# Replacements in a nanobody against a phage zinc finger protein

The target was the DNA-binding phage zinc finger domain-containing protein from Lambovirus, possibly shown here as one domain of a longer chain. The binder was a nanobody of 126 residues.

Target sequence: MQQDVINVTCPRCKARPGEQCGGRAKLDMAGNRIHAARASRYCEAFNLAVDAWGHLKISAENVSLGQTDPKRIAYHREQFSKKMDKVRALI

Starting nanobody sequence: EVQLVESGGGLVQAGDSLRLSCTASGRTSSFYPMAWFRQAPGKEREFVSVIFPFVDVADYADSVRGRFSISADSAKNTVYLQMNSLKPEDTAVYYCAVGTSFNADLLDKPEGYDHWGQGTQVTVSS

In silico complex, binder last:
Amino acid sequence: MQQDVINVTCPRCKARPGEQCGGRAKLDMAGNRIHAARASRYCEAFNLAVDAWGHLKISAENVSLGQTDPKRIAYHREQFSKKMDKVRALI
Amino acid sequence: EVQLVESGGGLVQAGDSLRLSCTASGRTSSFYPMAWFRQAPGKEREFVSVIFPFVDVADYADSVRGRFSISADSAKNTVYLQMNSLKPEDTAVYYCAVGTSFNADLLDKPEGYDHWGQGTQVTVSS
Repeated sequence: MQQDVINVTCPRCKARPGEQCGGRAKLDMAGNRIHAARASRYCEAFNLAVDAWGHLKISAENVSLGQTDPKRIAYHREQFSKKMDKVRALI
Repeated sequence: EVQLVESGGGLVQAGDSLRLSCTASGRTSSFYPMAWFRQAPGKEREFVSVIFPFVDVADYADSVRGRFSISADSAKNTVYLQMNSLKPEDTAVYYCAVGTSFNADLLDKPEGYDHWGQGTQVTVSS
């Protein structure tokens, strides 16, 4: 299930998750008032989370194929955790 | 404080399906992972499935992959576990859990989760 843009704090007007933007925010396709900066932050967070998840998938595929180089597995797992920490900071 | 309540367990026959629900209340977020674990008599609690509601991505233990499906309804703060083609070895108490971190090494371990439900019994007879 994809999370709506409204569930990210707006970097411009500071609207909290679930709260519509004020001022001259535009309506999105769902009818929510959303500043462009908020939509941009959501896209950044979403893409970073997808990238993080890709690292976890690569780590699992390497183990499944018997390619168990500890440094390579650890690198991907660290990238996952690091990127998800950044996602937490964005939202 | 987060509270998790599981439901939907019961006694079924091998080959049957069951759908478990886990409803979260209190301070919750679709960002954090939510997982199902299970514990059979005399065994350690084992990972079943996890969902990352923010990106709507899920993963499964190999023993249930292809048979179980996890999903989320963020509007209801509820996570579901659809269990198909049930086997006697699926018999266990099933627990719902919520994590507060993304340590990859702990996502399939109980230590990665801070809040737990009371569990719901699933019994599969042959």

All structures and outcomes below were computed, not measured, so every effect on binding is a prediction from models. Numbering runs sequentially along each chain and does not follow an antibody scheme.

The modelled site lay mostly on target helices. One stretch, Y42 to W53, offered an aromatic and aliphatic surface. The other, R77 to R88, mixed the hydrophobic residues F80, M84 and V87 with the positively charged R77 and R88, and I91 followed in a loop.

In the starting nanobody, F31 of CDR1 lay against M84, V87, R88 and I91. In CDR2, F52 met W53 and F80, F54 sat among Y42, A45, F46 and A49, V55 packed against F46, A49 and V50, and V57 touched W53. CDR3 supplied a backbone hydrogen bond from T100 to R88, F102 against F80 and M84 with a backbone hydrogen bond to S81, A104 against R77 and F80, a salt bridge from D105 to R77, and L107 against F80. Each round changed the best design so far, called the parent.

## 1. A104->T

Replacement A104->T in CDR3 gave a predicted loss, and the parent was kept. The binder's A104 had packed against the target's R77 and F80. With threonine, the model did not settle on a reliable placement, so the new contacts are unknown. Threonine is larger and more polar than alanine, which may suit this small contact poorly.

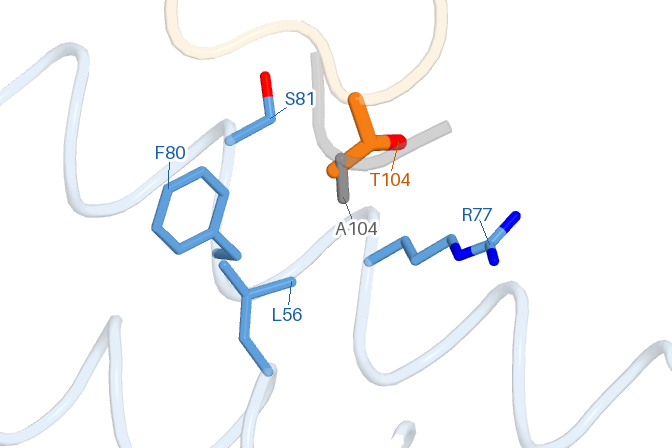
Close-up of A104->T near target residues L56, R77, F80 and S81, with the old side chain in gray, the new one in orange and the target's residues in blue. The close-ups each come from a single predicted structure, whose polar contacts are dashed; the text goes by what most predictions agree on, which may be fewer bonds.

## 2. D56->G

In CDR2, D56->G was also a predicted loss; the parent stayed in place. D56 had made no steady contact with the target, and the variant's pose was too uncertain to interpret. The replacement removed a negative charge and the whole side chain, but the contacts do not explain the result.

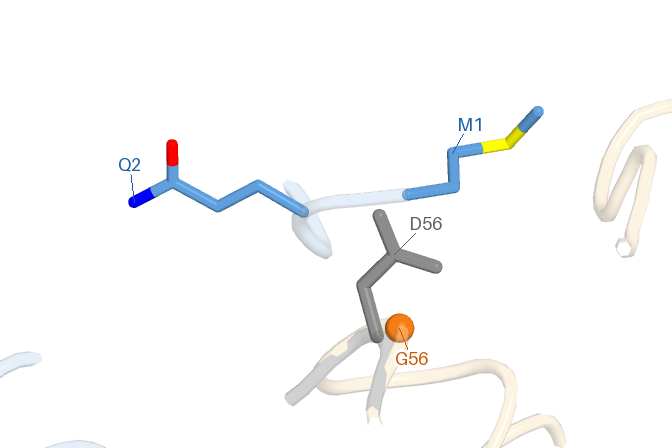
Close-up of D56->G, with the variant laid onto the earlier design's pose and target residues M1 and Q2 drawn.

## 3. F52->W

Replacement F52->W, again in CDR2, brought a predicted loss and was not carried forward. F52 had packed against W53 and F80 of the target. Tryptophan keeps the aromatic character but is bulkier, and the model gave it no dependable position. The extra size may be what this spot tolerates badly.

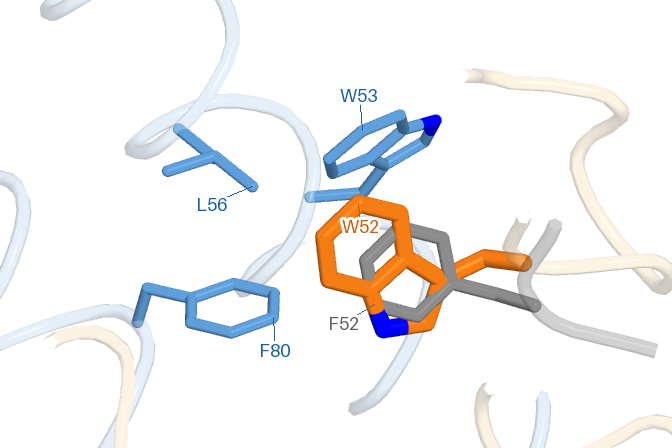
Close-up of F52->W with target residues W53, L56 and F80.

## 4. Y32->G

At CDR1 position 32, Y32->G was a predicted loss, leaving the parent unchanged. Y32 had only grazed the target's R88, and no trustworthy pose emerged for the glycine variant. Glycine removes the entire aromatic side chain, yet so light a contact does not by itself account for the loss.

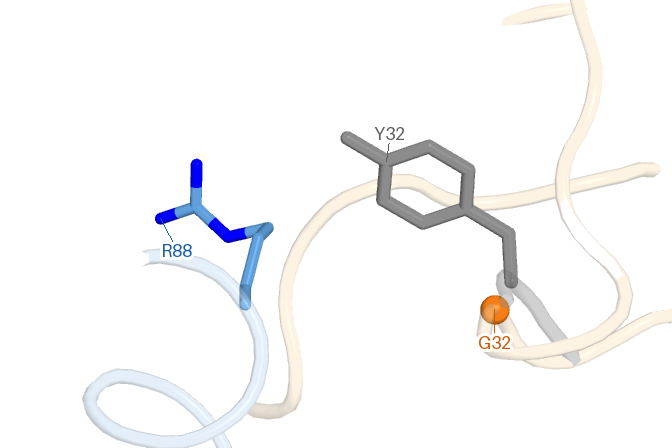
Close-up of Y32->G with target residue R88.

## 5. Y32->F

A second replacement at this position, Y32->F, likewise gave a predicted loss, and the parent remained. Phenylalanine retains the ring and lacks only the hydroxyl group. Since the modelled placement was again unreliable, it cannot be said what happened to the light contact with R88. The polar hydroxyl may matter here, though the contacts do not show how.

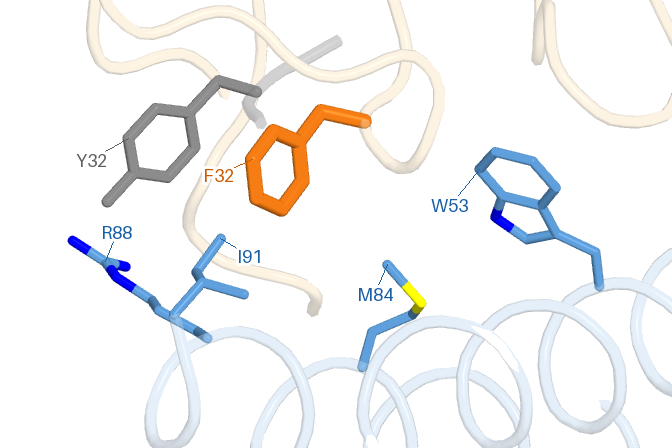
Close-up of Y32->F with target residues W53, M84, R88 and I91.

## 6. F102->L

Replacement F102->L in CDR3 produced a large predicted loss, so the parent was retained. F102 had packed against F80 and M84, while its backbone formed a hydrogen bond to S81. Leucine is hydrophobic but not aromatic, and its pose could not be trusted. Losing the ring beside F80 and M84 is a plausible reason for the drop.

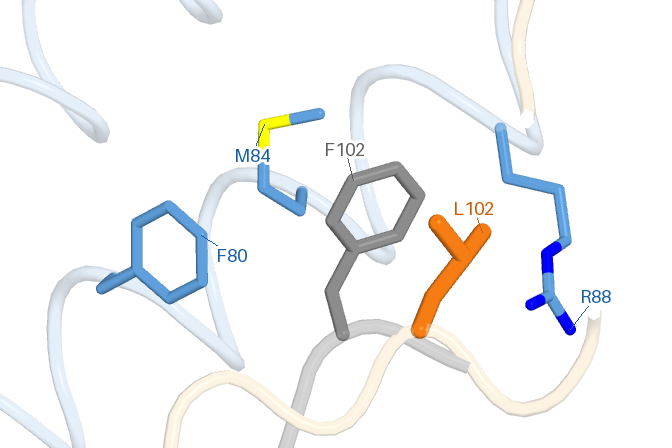
Close-up of F102->L, with the variant laid onto the earlier design's pose and target residues F80, M84 and R88 drawn.

## 7. V57->G

Replacement V57->G in CDR2 was a predicted gain and became the new parent. V57 had packed against W53; G57 made only slight contact with it. The pose shifted elsewhere: F31 of the binder gained packing on Y42, A45 and F46 but gave up M84 and R88, and F54 lost Y42. The smaller residue may have allowed this rearrangement, though the contacts do not prove that it caused the gain.

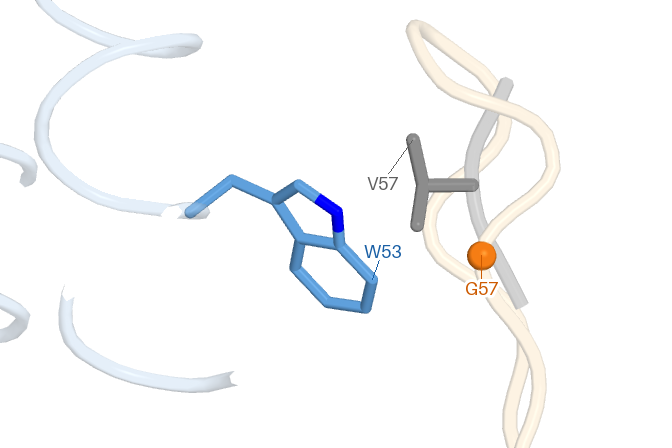
Close-up of V57->G with target residue W53.

## 8. F31->A

In CDR1, F31->A gave a further predicted gain and was carried forward with G57. In the parent, F31 had packed against Y42, A45, F46, A49, V87 and I91; A31 touched R88 instead. Y32 now packed on R88, and F54 took up contacts with Y42 and A45. In exchange, F52 lost L56, F54 lost V50, and the T100 backbone hydrogen bond to R88 disappeared. Alanine's smaller size may have made room for F54 on the hydrophobic surface.

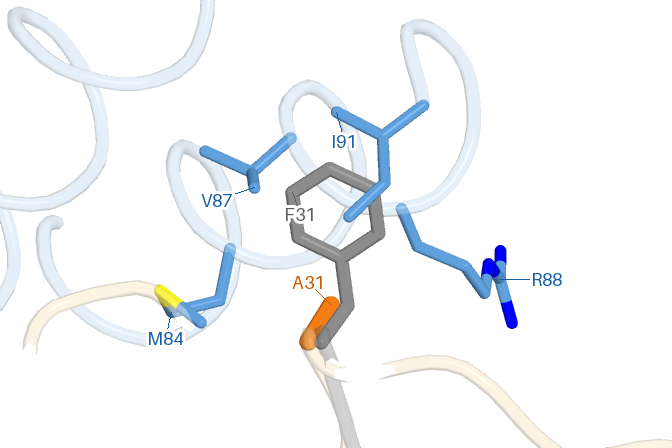
Close-up of F31->A, with the old binder laid onto the new pose and target residues M84, V87, R88 and I91 drawn.

## 9. D105->N

Replacement D105->N in CDR3 left predicted binding about the same, and the parent was kept. The salt bridge between D105 and the target's R77 became a hydrogen bond from N105 to the same residue. Asparagine has no charge but is still polar, and retaining a polar link to R77 may explain why so little changed.

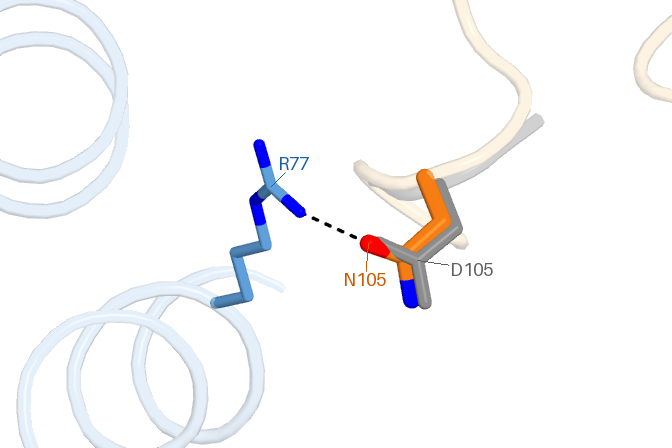
Close-up of D105->N with target residue R77.

## 10. Y32->K

Back in CDR1, Y32->K was a large predicted loss and was set aside. Y32 packed on R88 in this parent, whereas K32 made no steady contact with the target. A31 also lost R88, and F102 lost its packing on S81. Lysine and R88 are both positively charged, so repulsion is a likely contributor.

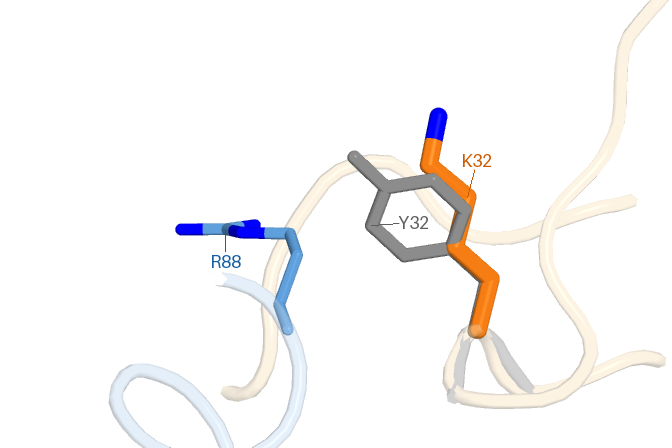
Close-up of Y32->K with target residue R88.

## 11. V55->I

Replacement V55->I in CDR2 made no real difference to predicted binding, and the parent stood. V55 packed against A49, V50 and W53; I55 kept A49 and W53, gained F46 and lost V50. Both side chains are aliphatic and similar in size, which fits the near-equal result.

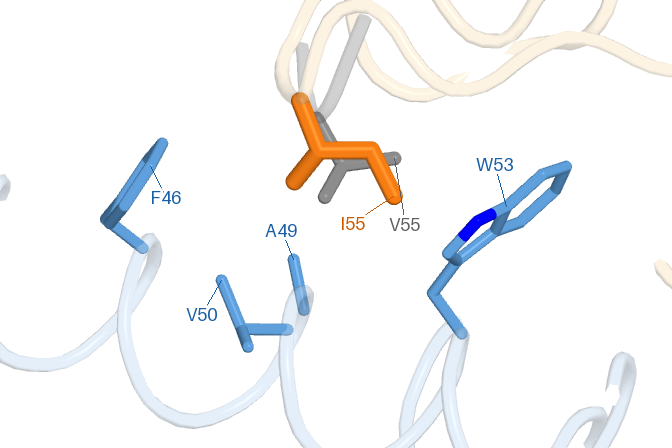
Close-up of V55->I with target residues F46, A49, V50 and W53.

## 12. V55->Y

At the same position, V55->Y caused a large predicted loss, and the parent was retained. Y55 kept the packing on A49, V50 and W53 and even added F46, so the contacts alone do not explain the drop. Tyrosine is much larger than valine or isoleucine and carries a polar hydroxyl, either of which may be costly here.

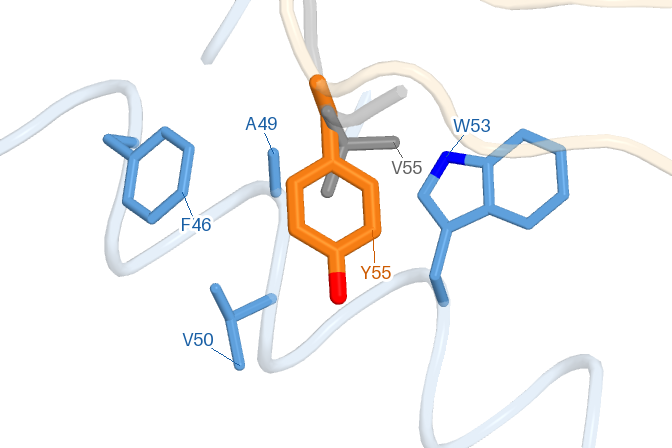
Close-up of V55->Y with target residues F46, A49, V50 and W53.

## 13. T100->S

Replacement T100->S in CDR3 was predicted to be neutral, and the parent was kept. T100 only brushed R88, and S100 had no steady contact with the target. Serine keeps the hydroxyl and drops one methyl group, a small change at a position that contributed little contact in this parent.

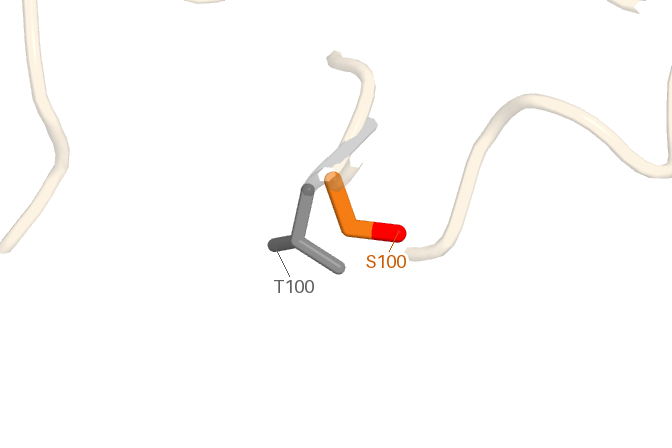
Close-up of T100->S, with no target residue close enough to be drawn.

## 14. A104->G

In CDR3, A104->G gave a large predicted loss, and the parent was unchanged. A104 packed against R77 of the target, while the glycine variant had no well-defined pose. Glycine lacks alanine's methyl group, so the loss of that small packing surface may have contributed.

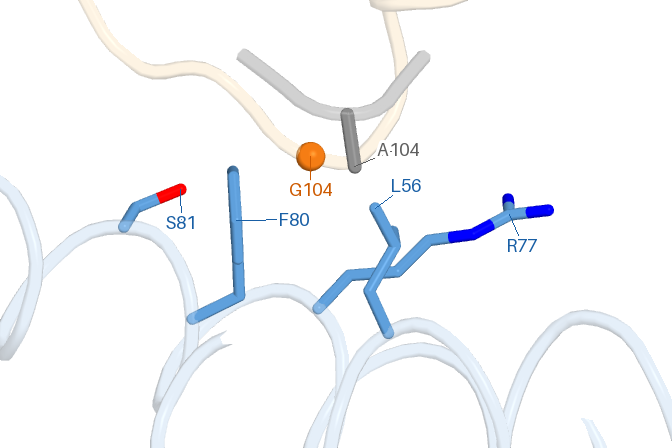
Close-up of A104->G with target residues L56, R77, F80 and S81.

## 15. D105->G

Replacement D105->G was a large predicted loss and was not adopted. The salt bridge to R77 vanished, and G105 had only a faint contact with S81. Elsewhere, F52 gained L56, but A31 lost R88 and F54 lost V87 and I91. Glycine has no polar side chain to engage R77, which probably accounts for part of the loss.

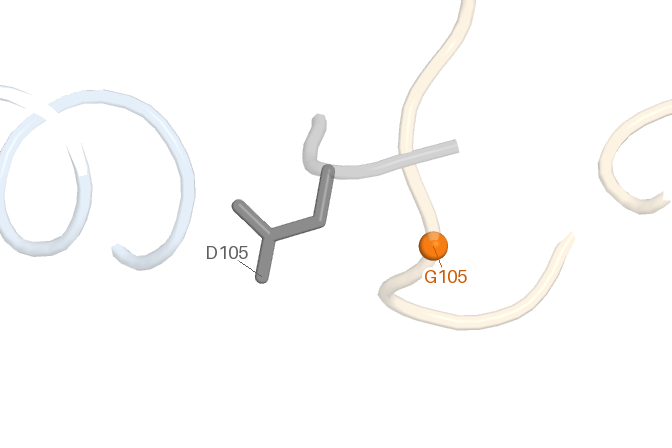
Close-up of D105->G, with the old binder laid onto the new pose and no target residue close enough to be drawn.

## 16. P33->K

In CDR1, P33->K was a predicted loss, and the parent was kept. Neither P33 nor K33 held a steady contact with the target. A31 gained I91, and the backbones of T100 and A104 gained hydrogen bonds to R88 and R77. Against that, Y32 lost R88, and F102 lost S81 and D85. The lost packing may have outweighed the new bonds, but the contacts do not settle it.

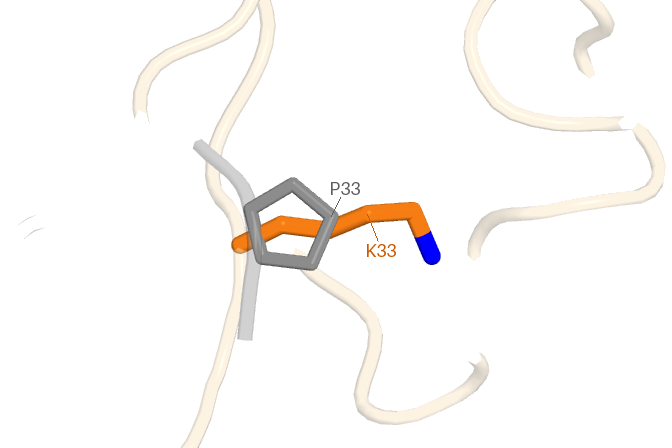
Close-up of P33->K, with no target residue close enough to be drawn.

## Best design

The overall best design was the parent from round 8, which carried V57->G and F31->A. Together, these replacements gave a large predicted gain over the starting nanobody, with moderate confidence in the modelled interface.

Final nanobody sequence: EVQLVESGGGLVQAGDSLRLSCTASGRTSSAYPMAWFRQAPGKEREFVSVIFPFVDGADYADSVRGRFSISADSAKNTVYLQMNSLKPEDTAVYYCAVGTSFNADLLDKPEGYDHWGQGTQVTVSS

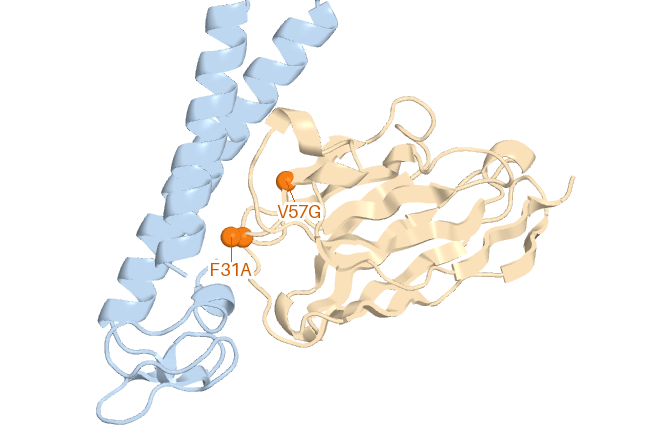
The whole final complex, with the target in pale blue, the binder in pale orange and the side chains that differ from the start as orange spheres.

## What this target wants from a binder

The predictions favor aromatic residues over the hydrophobic surface. F54 spans Y42, A45, F46, A49, V87 and I91 in the best design, although it was never varied. F52, against W53 and F80, was preferred to tryptophan. F102, near M84 and S81, was strongly preferred to leucine.

Position 55 favors a compact aliphatic side chain: valine and isoleucine were about equal, while tyrosine was predicted to be much worse. Position 104 favors alanine, since both the larger threonine and the smaller glycine fared worse.

Facing R77, position 105 needs a polar partner. Aspartate and asparagine were nearly equivalent, but glycine was not. Near R88, tyrosine at position 32 was preferred to glycine, phenylalanine and lysine, and the lysine result suggests avoiding positive charge there.

Small residues were favored at positions 57 and 31, but alanine at 31 was tested only after glycine was in place at 57, so its benefit may depend on that change. D56 and P33 are best left alone on this evidence, although their contacts do not say why. Position 100 accepts threonine or serine.